# Fitting a nanobody to a DNA ligase BRCT domain

On one face of the BRCT domain of DNA ligase from Leptospira borgpetersenii serovar Hardjo-bovis, short strands and loops lie beside helices, mixing hydrophobic side chains with polar groups. This is the surface our binder, a 117-residue nanobody, covers. The structures here are computed, so every effect on binding is a prediction rather than a measurement.

Target sequence: SDQQPFAGQSWCVTGSFENFQPRDKAMDLVVYYGGRKVSAVSSKTTHLLAGPGAGSKLEKANELGIVVYNEKQFLDLLKSLKINFKNTI

Starting nanobody: EVQLVESGGGLVQPGGSLTLSCAASGFRFSDYDMAWYRQAPGKKRELVAYILKDGPTNYMKSVKGRFTISRDNAKNSVYLQMNSLRAEDTAVYYCAAGYLGGLFDYWGQGTLVTVSS

Modelled complex:
């Protein structure tokens, strides 16, 4: 992609999602648009995408001050960035 | 030119309240997530609260229930209402802005809050 709105960002995903099945499709969008997918929440994580059933990763994100998006907030973000994810992946 | 200007800091007694304000200019405010960070002497800068462009908020554990972040897009401003202040809340507070889910790349100069008898 020519556009890299997620450049410099490291996203972790946890929980389940209606519009991303499997949930890694959401992280595929992050990577496609310049970001990194990380498997754990750490000081190097910039964003957490958390669906229902989020547990210890959500608690750690709040402790570390990591920005947390739920699915609706992530979809709203994609819309604001003009990303039509059904055509991209 | 992007500018974030904090105000409202000062000396306050424990249990007291302050409202911090941050006036933003040089960007389309409604497209930005906004945050308050703080840095106490000898400590790392830490995220206190953030408010996404669409309104959702989050808070660090130690301030949840005591602090409230809000924004007024018509005034290009973000606020931090701080209640039940404690000595450990003493810090320089910084306003920060991030474009459309991006990193908080723009920073103010900070405003000092001192909580002391």
């Amino acid at each position: 992609s020519d556009q890299q709105p997620f450049a410099g960002q490291s996203w972790c995903v946890t929980g389940s999602f209606e519009n991303f099945q499997p949930r890694d499709k959401a992280m595929d969008l992050v990577v496609y648009y310049g970001g990194r997918k990380v498997s754990a929440v750490s000081s190097k994580t910039t964003h957490l995408l958390a669906g229902p059933g989020a547990g210890s990763k959500l608690e750690k994100a709040n402790e570390l001050g990591i920005v947390v998006y739920n699915e609706k907030q992530f979809l709203d973000l994609l819309k604001s960035l003009k990303i039509n994810f059904k055509n991209t992946i | 030119e992007v500018q974030l200007v904090e105000s409202g800091g000062g000396l306050v007694q424990p249990g007291g309240s302050l409202t911090l304000s941050c006036a933003a200019s040089g960007f389309r405010f409604s497209d930005y997530d906004m945050a308050w960070y703080r840095q106490a002497p000898g400590k790392k800068r830490e995220l206190v609260a953030y408010i996404l462009k669409d309104g959702p908020t989050n808070y660090m554990k130690s301030v949840k229930g005591r602090f409230t972040i809000s924004r007024d897009n018509a005034k290009n401003s973000v606020y931090l209402q701080m209640n039940s202040l404690r000595a450990e809340d003493t810090a320089v507070y910084y306003c920060a802005a991030g474009y459309l889910g991006g990193l908080f790349d723009y920073w103010g100069q900070g405003t000092l809050v001192t909580v002391s008898s």

Each step mutates the baseline, the best nanobody so far, and is judged against it. Numbering is sequential along each chain, not an antibody scheme.

## Step 1: D33→E and L103→V

The binder's D33, in CDR1, hydrogen-bonds to target Y69, while its L103, in CDR3, rests against target Q9 and T46. With the first lengthened and the second shortened, predicted binding is greatly reduced. The variant has no reliable placement on the target, and either mutation could be responsible.

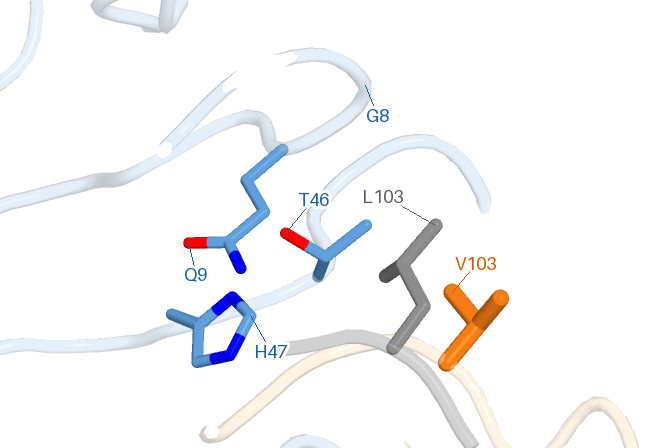
L103→V, with the old side chain in gray, the new one in orange, and target G8, Q9, T46 and H47 in blue. Here and below, any dashes link polar atoms that lie close in one sampled model; the description keeps to bonds found in a majority of the models.

## Step 2: L52→V and L103→Y

Valine shortens L52, a CDR2 residue lying against target Y69 and Q73, and tyrosine enlarges L103 beside target Q9 and T46. The pair ranks far lower, with no dependable binding arrangement. Lost reach at 52 or crowding at 103 could explain it.

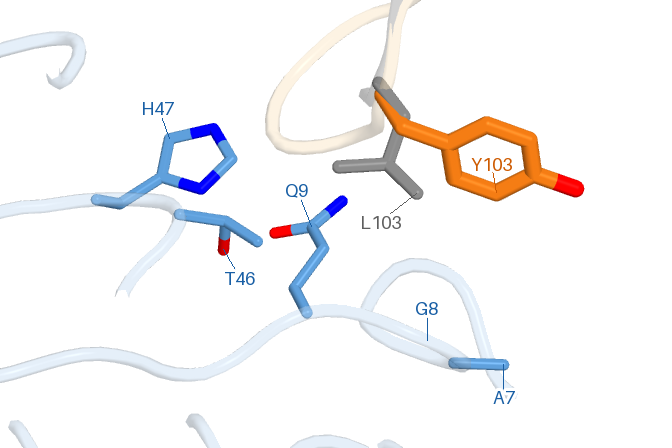
L103→Y overlaid on the baseline pose, near target Q9, T46 and H47.

## Step 3: D54→N and G102→N

The binder's D54 sits near another negative charge, target D76, and its G102 grazes target Q9 and H47. Asparagine at both positions comes out far behind in the prediction, leaving the complex uncertain. Removing a repulsion would ordinarily help, which casts suspicion on the glycine replacement, though this step cannot separate them.

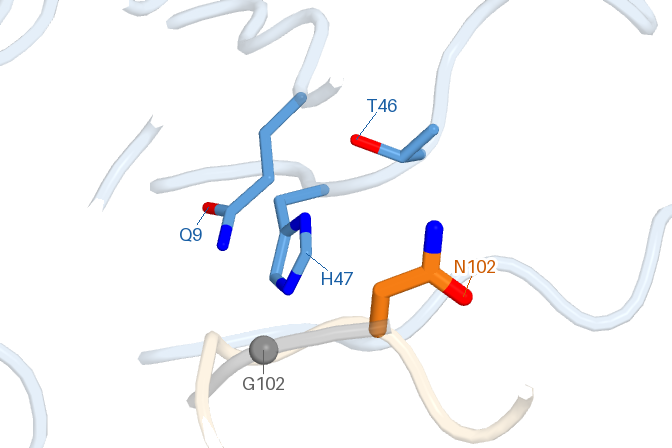
G102→N overlaid on the baseline pose, with target Q9, T46 and H47.

## Step 4: F104→Y

F104 in CDR3 makes a hydrophobic contact with target V67, and tyrosine adds just a hydroxyl to its ring. The modelled interaction gets much weaker. No trustworthy pose shows why, but a polar group may be costly here if it finds no hydrogen-bond partner.

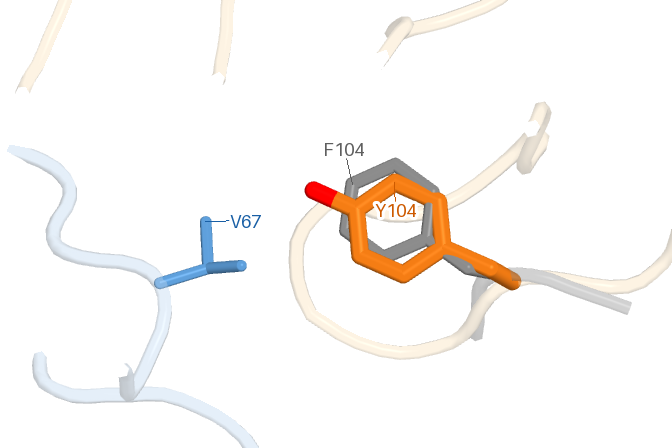
F104→Y superimposed on the baseline pose, beside target V67.

## Step 5: P56→G and G101→P

The binder loses a proline at P56, which leans on target Q73, and gains one at G101, whose backbone hydrogen-bonds to target Q9 and H47. This variant ranks far lower and cannot be placed with confidence. Proline restricts the backbone and lacks an amide hydrogen, so G101→P is a plausible cause, although it is not isolated.

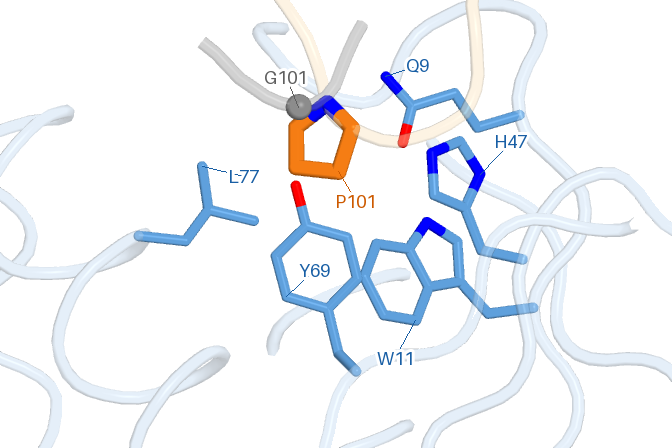
G101→P laid over the baseline pose, with target Q9, H47 and Y69.

## Step 6: L100→W and G101→P

The same mutation of the hydrogen-bonding G101 now accompanies a tryptophan at L100, which touches S80 and L81 on a target helix. Predicted binding is sharply reduced, and the pose is unresolved. The shared proline suggests that CDR3 depends on glycine's backbone here, but tryptophan's bulk may also contribute.

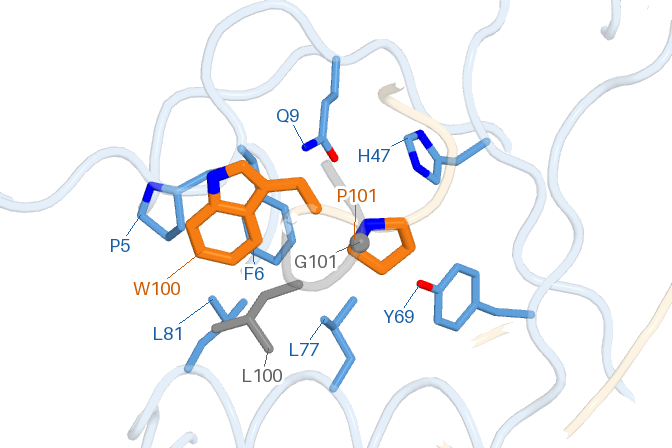
L100→W and G101→P on the baseline pose, near target Q9, H47, L77 and L81.

## Step 7: P56→L

On its own, the binder's P56 trades its compact ring next to target Q73 for leucine. The design comes out behind in the prediction. Its contacts are too uncertain to read, though this part of CDR2 may have little room for a larger side chain.

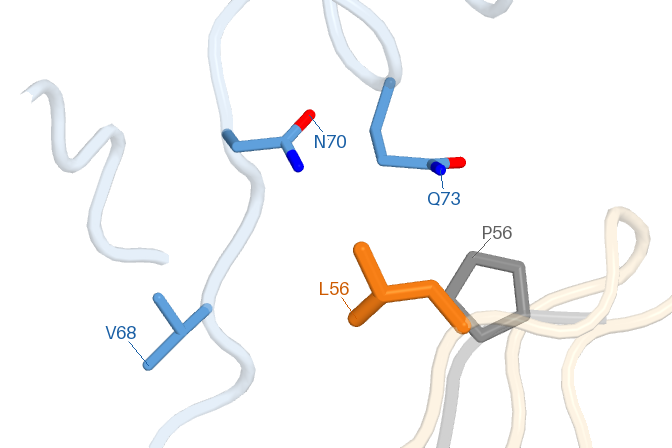
P56→L with target V68, N70 and Q73.

## Step 8: Y50→M

Y50 in CDR2 lies against target V67 and hydrogen-bonds to the backbone of target V68. With methionine there, the modelled interaction becomes far weaker, and no convincing complex forms. Methionine is hydrophobic but offers neither the rigid ring nor the hydroxyl, features that probably suit this target strand.

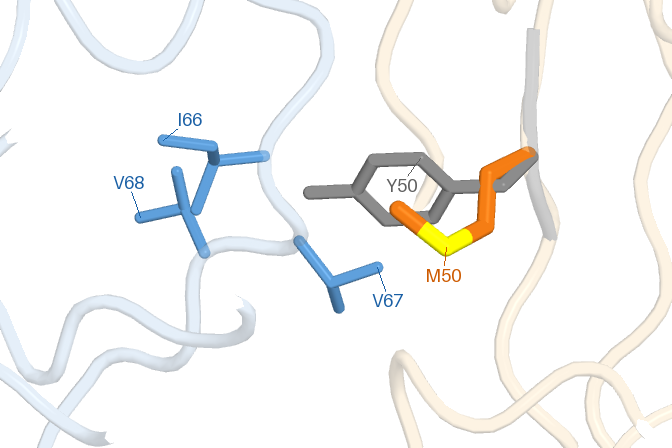
Y50→M overlaid on the baseline pose, beside target I66, V67 and V68.

## Step 9: K53→F

K53 in CDR2 hydrogen-bonds to target S80, and phenylalanine replaces its flexible, charged chain with a nonpolar ring. Predicted binding is improved. F53 gives up the hydrogen bond and settles against target L77 and S80, so covering the helix's hydrophobic leucine appears to be worth more than the polar contact. K53→F joins the baseline.

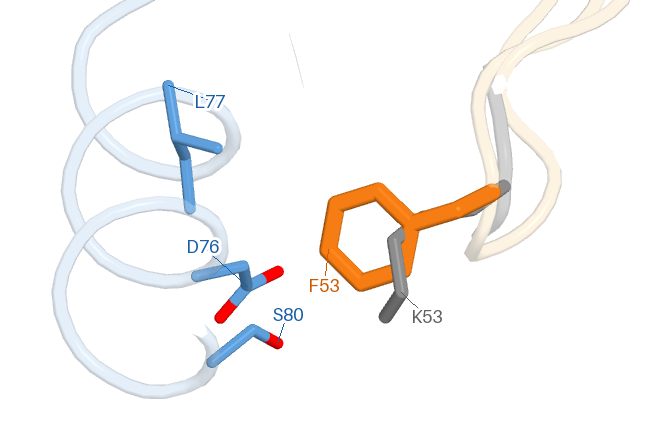
K53→F with target D76, L77 and S80.

## Step 10: R28→T

R28, in CDR1, has no lasting contact with the target. Changing it to the smaller, uncharged threonine puts the design far behind in the prediction, without a reliable pose. The contacts do not explain this result.

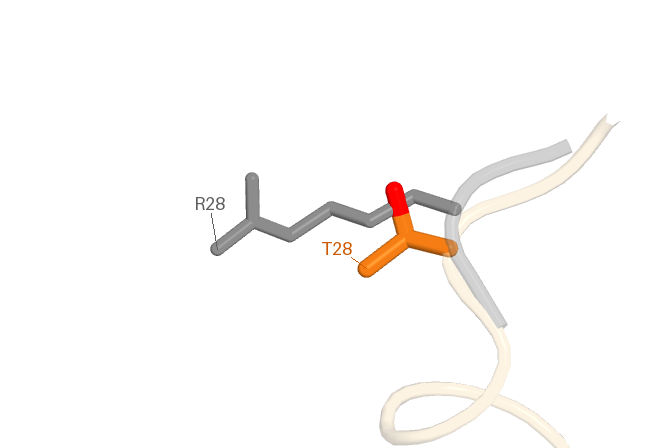
R28→T, with no target residue close enough to be drawn.

## Step 11: G102→Q and L103→Q

In the current baseline, the binder's G102 brushes target Q9 and its L103 rests on target T46. Turning both into glutamine ranks far lower and leaves the binding geometry in doubt. The loop may be unable to fit a side chain at 102, may miss leucine's nonpolar surface at 103, or both.

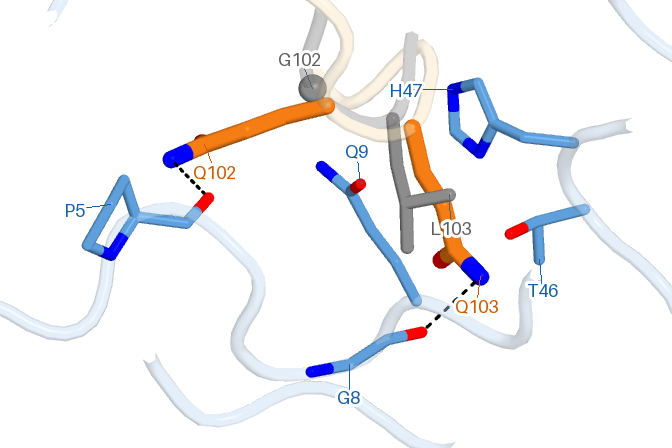
G102→Q and L103→Q near target G8, Q9, T46 and H47.

## Step 12: P56→G and G98→A

Glycine removes the P56 ring that contacts target Q73, while alanine adds a methyl group at G98, a CDR3 position with no consistent target contact. The modelled interaction gets much stronger, and both mutations enter the baseline.

G56 only skims target Q73, and A98 still makes no steady contact, but other binder residues adjust. D33 regains the hydrogen bond to target Y69 seen in the starting design, L52 meets target Q73 again, and F53 exchanges target S80 for D76. A freer CDR2 or a steadier CDR3 may let the nanobody seat better, though neither mutation can take the credit alone. The result also adds to the suspicion on G101→P in step 5.

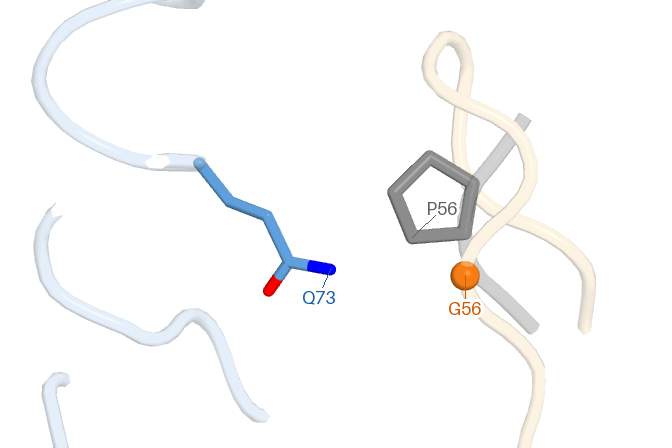
P56→G beside target Q73.

## Step 13: F53→Y and L103→V

The binder's F53 now lies across target Y69, D76 and L77, and its L103 spans target G8, Q9 and T46. Adding a hydroxyl to one and shortening the other reduces predicted binding.

Y53 touches target Q73 and hydrogen-bonds to target D76 but leaves Y69 and L77, while V103 keeps only target T46. Nearby, binder L52 loses target Q73, binder L100 trades target S80 for Y69, and binder D54 is no longer close to target D76. Lost nonpolar contact at either mutated site may outweigh the polar gains.

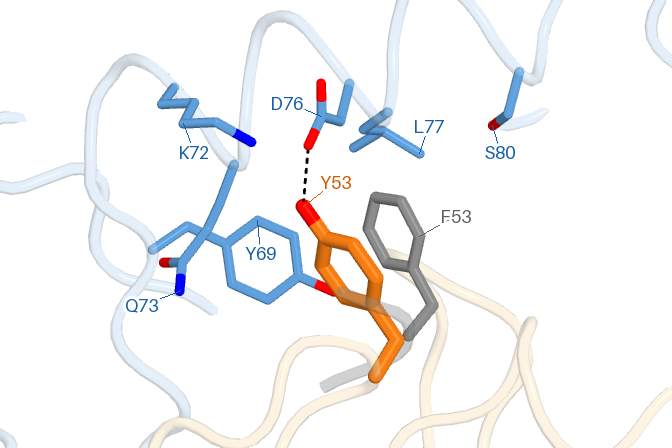
F53→Y among target Y69, Q73, D76 and L77.

## Step 14: G102→A

In this baseline, the backbone of binder G102 hydrogen-bonds to target H47. Alanine, the smallest possible enlargement, ranks lower. A102 makes only glancing contact with target Q9 and H47, and the hydrogen bond is gone. Even a methyl group seems to disturb the backbone's approach, consistent with the larger replacements in steps 3 and 11.

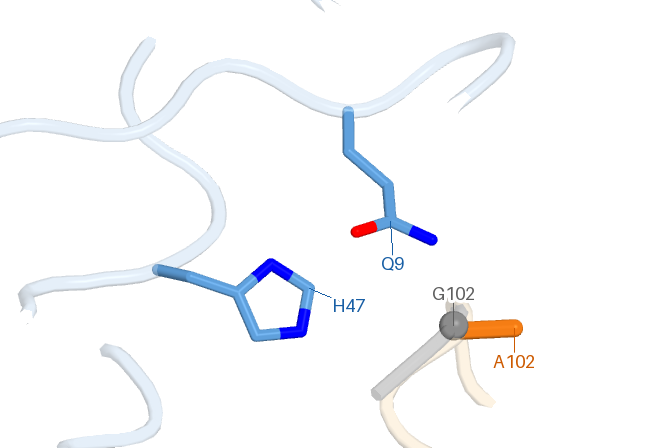
G102→A next to target Q9 and H47.

## Step 15: D54→R and L100→I

Arginine reverses the charge of binder D54, which touches target Q73 near the acidic D76. Isoleucine moves the branch point of L100, which sits against target L77, S80 and L81. Together they come out far behind in the prediction.

R54 hydrogen-bonds to target S80 instead of pairing with D76, I100 keeps leucine's partners, and binder F53 picks up target S80. These contacts offer no clear reason for so large a drop.

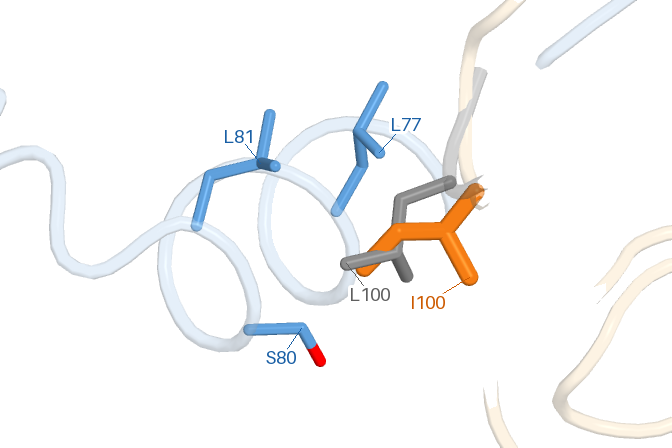
L100→I with target L77, S80 and L81.

## Step 16: L100→D and G102→R

Charges enter CDR3 at L100, which covers target L77, S80 and L81, and at G102, the backbone partner of target H47. Predicted binding is heavily reduced, with no credible pose. An aspartate would probably be costly to bury against leucines, and arginine is likely too large where even alanine is disfavored.

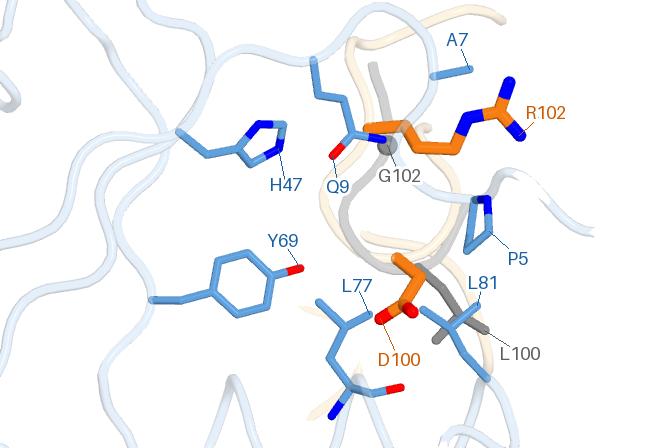
L100→D and G102→R on the baseline pose, with target Q9, H47, L77 and L81.

## Step 17: L52→W

The binder's L52 fits against target Y69 and Q73, and tryptophan keeps the position hydrophobic while greatly enlarging it. The variant ranks far lower. Its placement is uncertain, but the double ring may overfill a space suited to leucine.

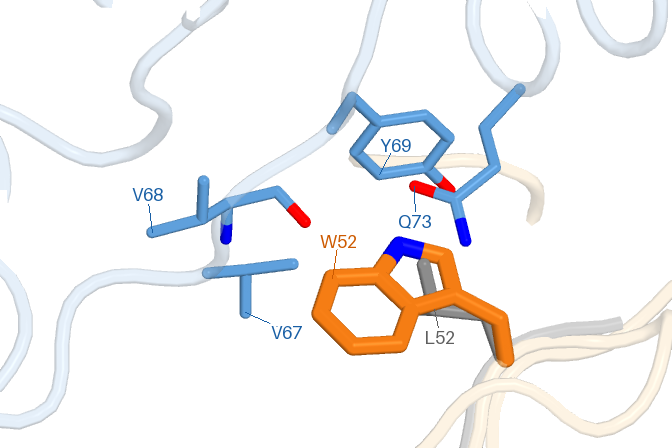
L52→W superimposed on the baseline pose, near target V67, V68, Y69 and Q73.

## Step 18: Y50→L and L103→V

Both binder side chains shrink: Y50, which engages target V67 and the V68 backbone, and L103, which covers target G8, Q9 and T46. The modelled interaction gets much weaker.

L50 still touches target V67 but cannot make the hydrogen bond, V103 scarcely reaches target G8 and Q9, and binder G102 loses its bond to target H47. Both mutations may contribute, and the loss at 50 echoes step 8.

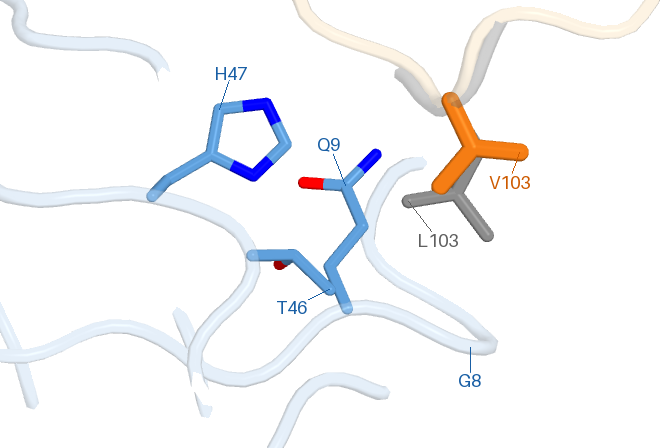
L103→V beside target G8, Q9, T46 and H47.

## Step 19: F53→W

A larger aromatic replaces binder F53, whose ring contacts target Y69, D76 and L77. The design falls far behind in the prediction. W53 retains target Y69 and D76 but loses L77, as Y53 does in step 13. This supports the inference that phenylalanine's advantage comes from reaching that leucine.

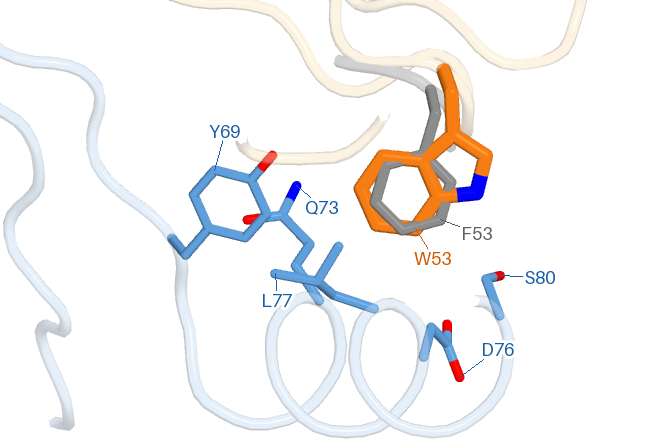
F53→W with target Y69, D76, L77 and S80.

## The resulting design: K53→F, P56→G and G98→A

The best design overall is the baseline from step 12. It ranks far higher than the starting nanobody, and its predicted interface carries moderate confidence.

Final sequence: EVQLVESGGGLVQPGGSLTLSCAASGFRFSDYDMAWYRQAPGKKRELVAYILFDGGTNYMKSVKGRFTISRDNAKNSVYLQMNSLRAEDTAVYYCAAAYLGGLFDYWGQGTLVTVSS

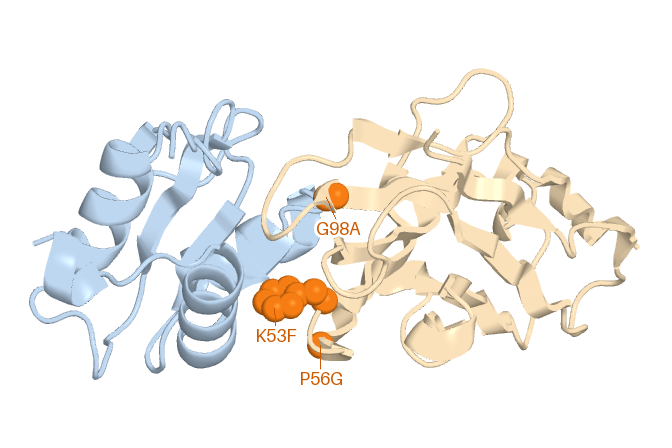
The whole final complex, with the target in pale blue, the binder in pale orange, and side chains that differ from the start as orange spheres.

## What this target wants from a binder

Along the target helix bearing L77 and L81, the predictions favor hydrophobic side chains of a particular shape: phenylalanine at binder position 53 and leucine at 100, with L52 against target Y69 and Q73. Tryptophan is disfavored at 52 and 53. The case for L100 is less direct, because its replacements all come paired with other mutations.

Around target V67, the predictions favor the binder's F104 and Y50, the latter also bonding to the target backbone. Binder D33 and N58 add hydrogen bonds to target Y69 and N62, respectively, and framework L47 rests on target G65, though none of these is tested alone.

Near target H47, the preferred contact is through the backbone, with glycines at binder positions 101 and 102, followed by L103 reaching target G8, Q9 and T46. The predictions also favor the binder's G56 and A98 as a pair, and R28 over threonine, despite their having little or no direct contact. They argue against adding bulk at 56, replacing the glycines at 101 and 102, or adding a hydroxyl to F104.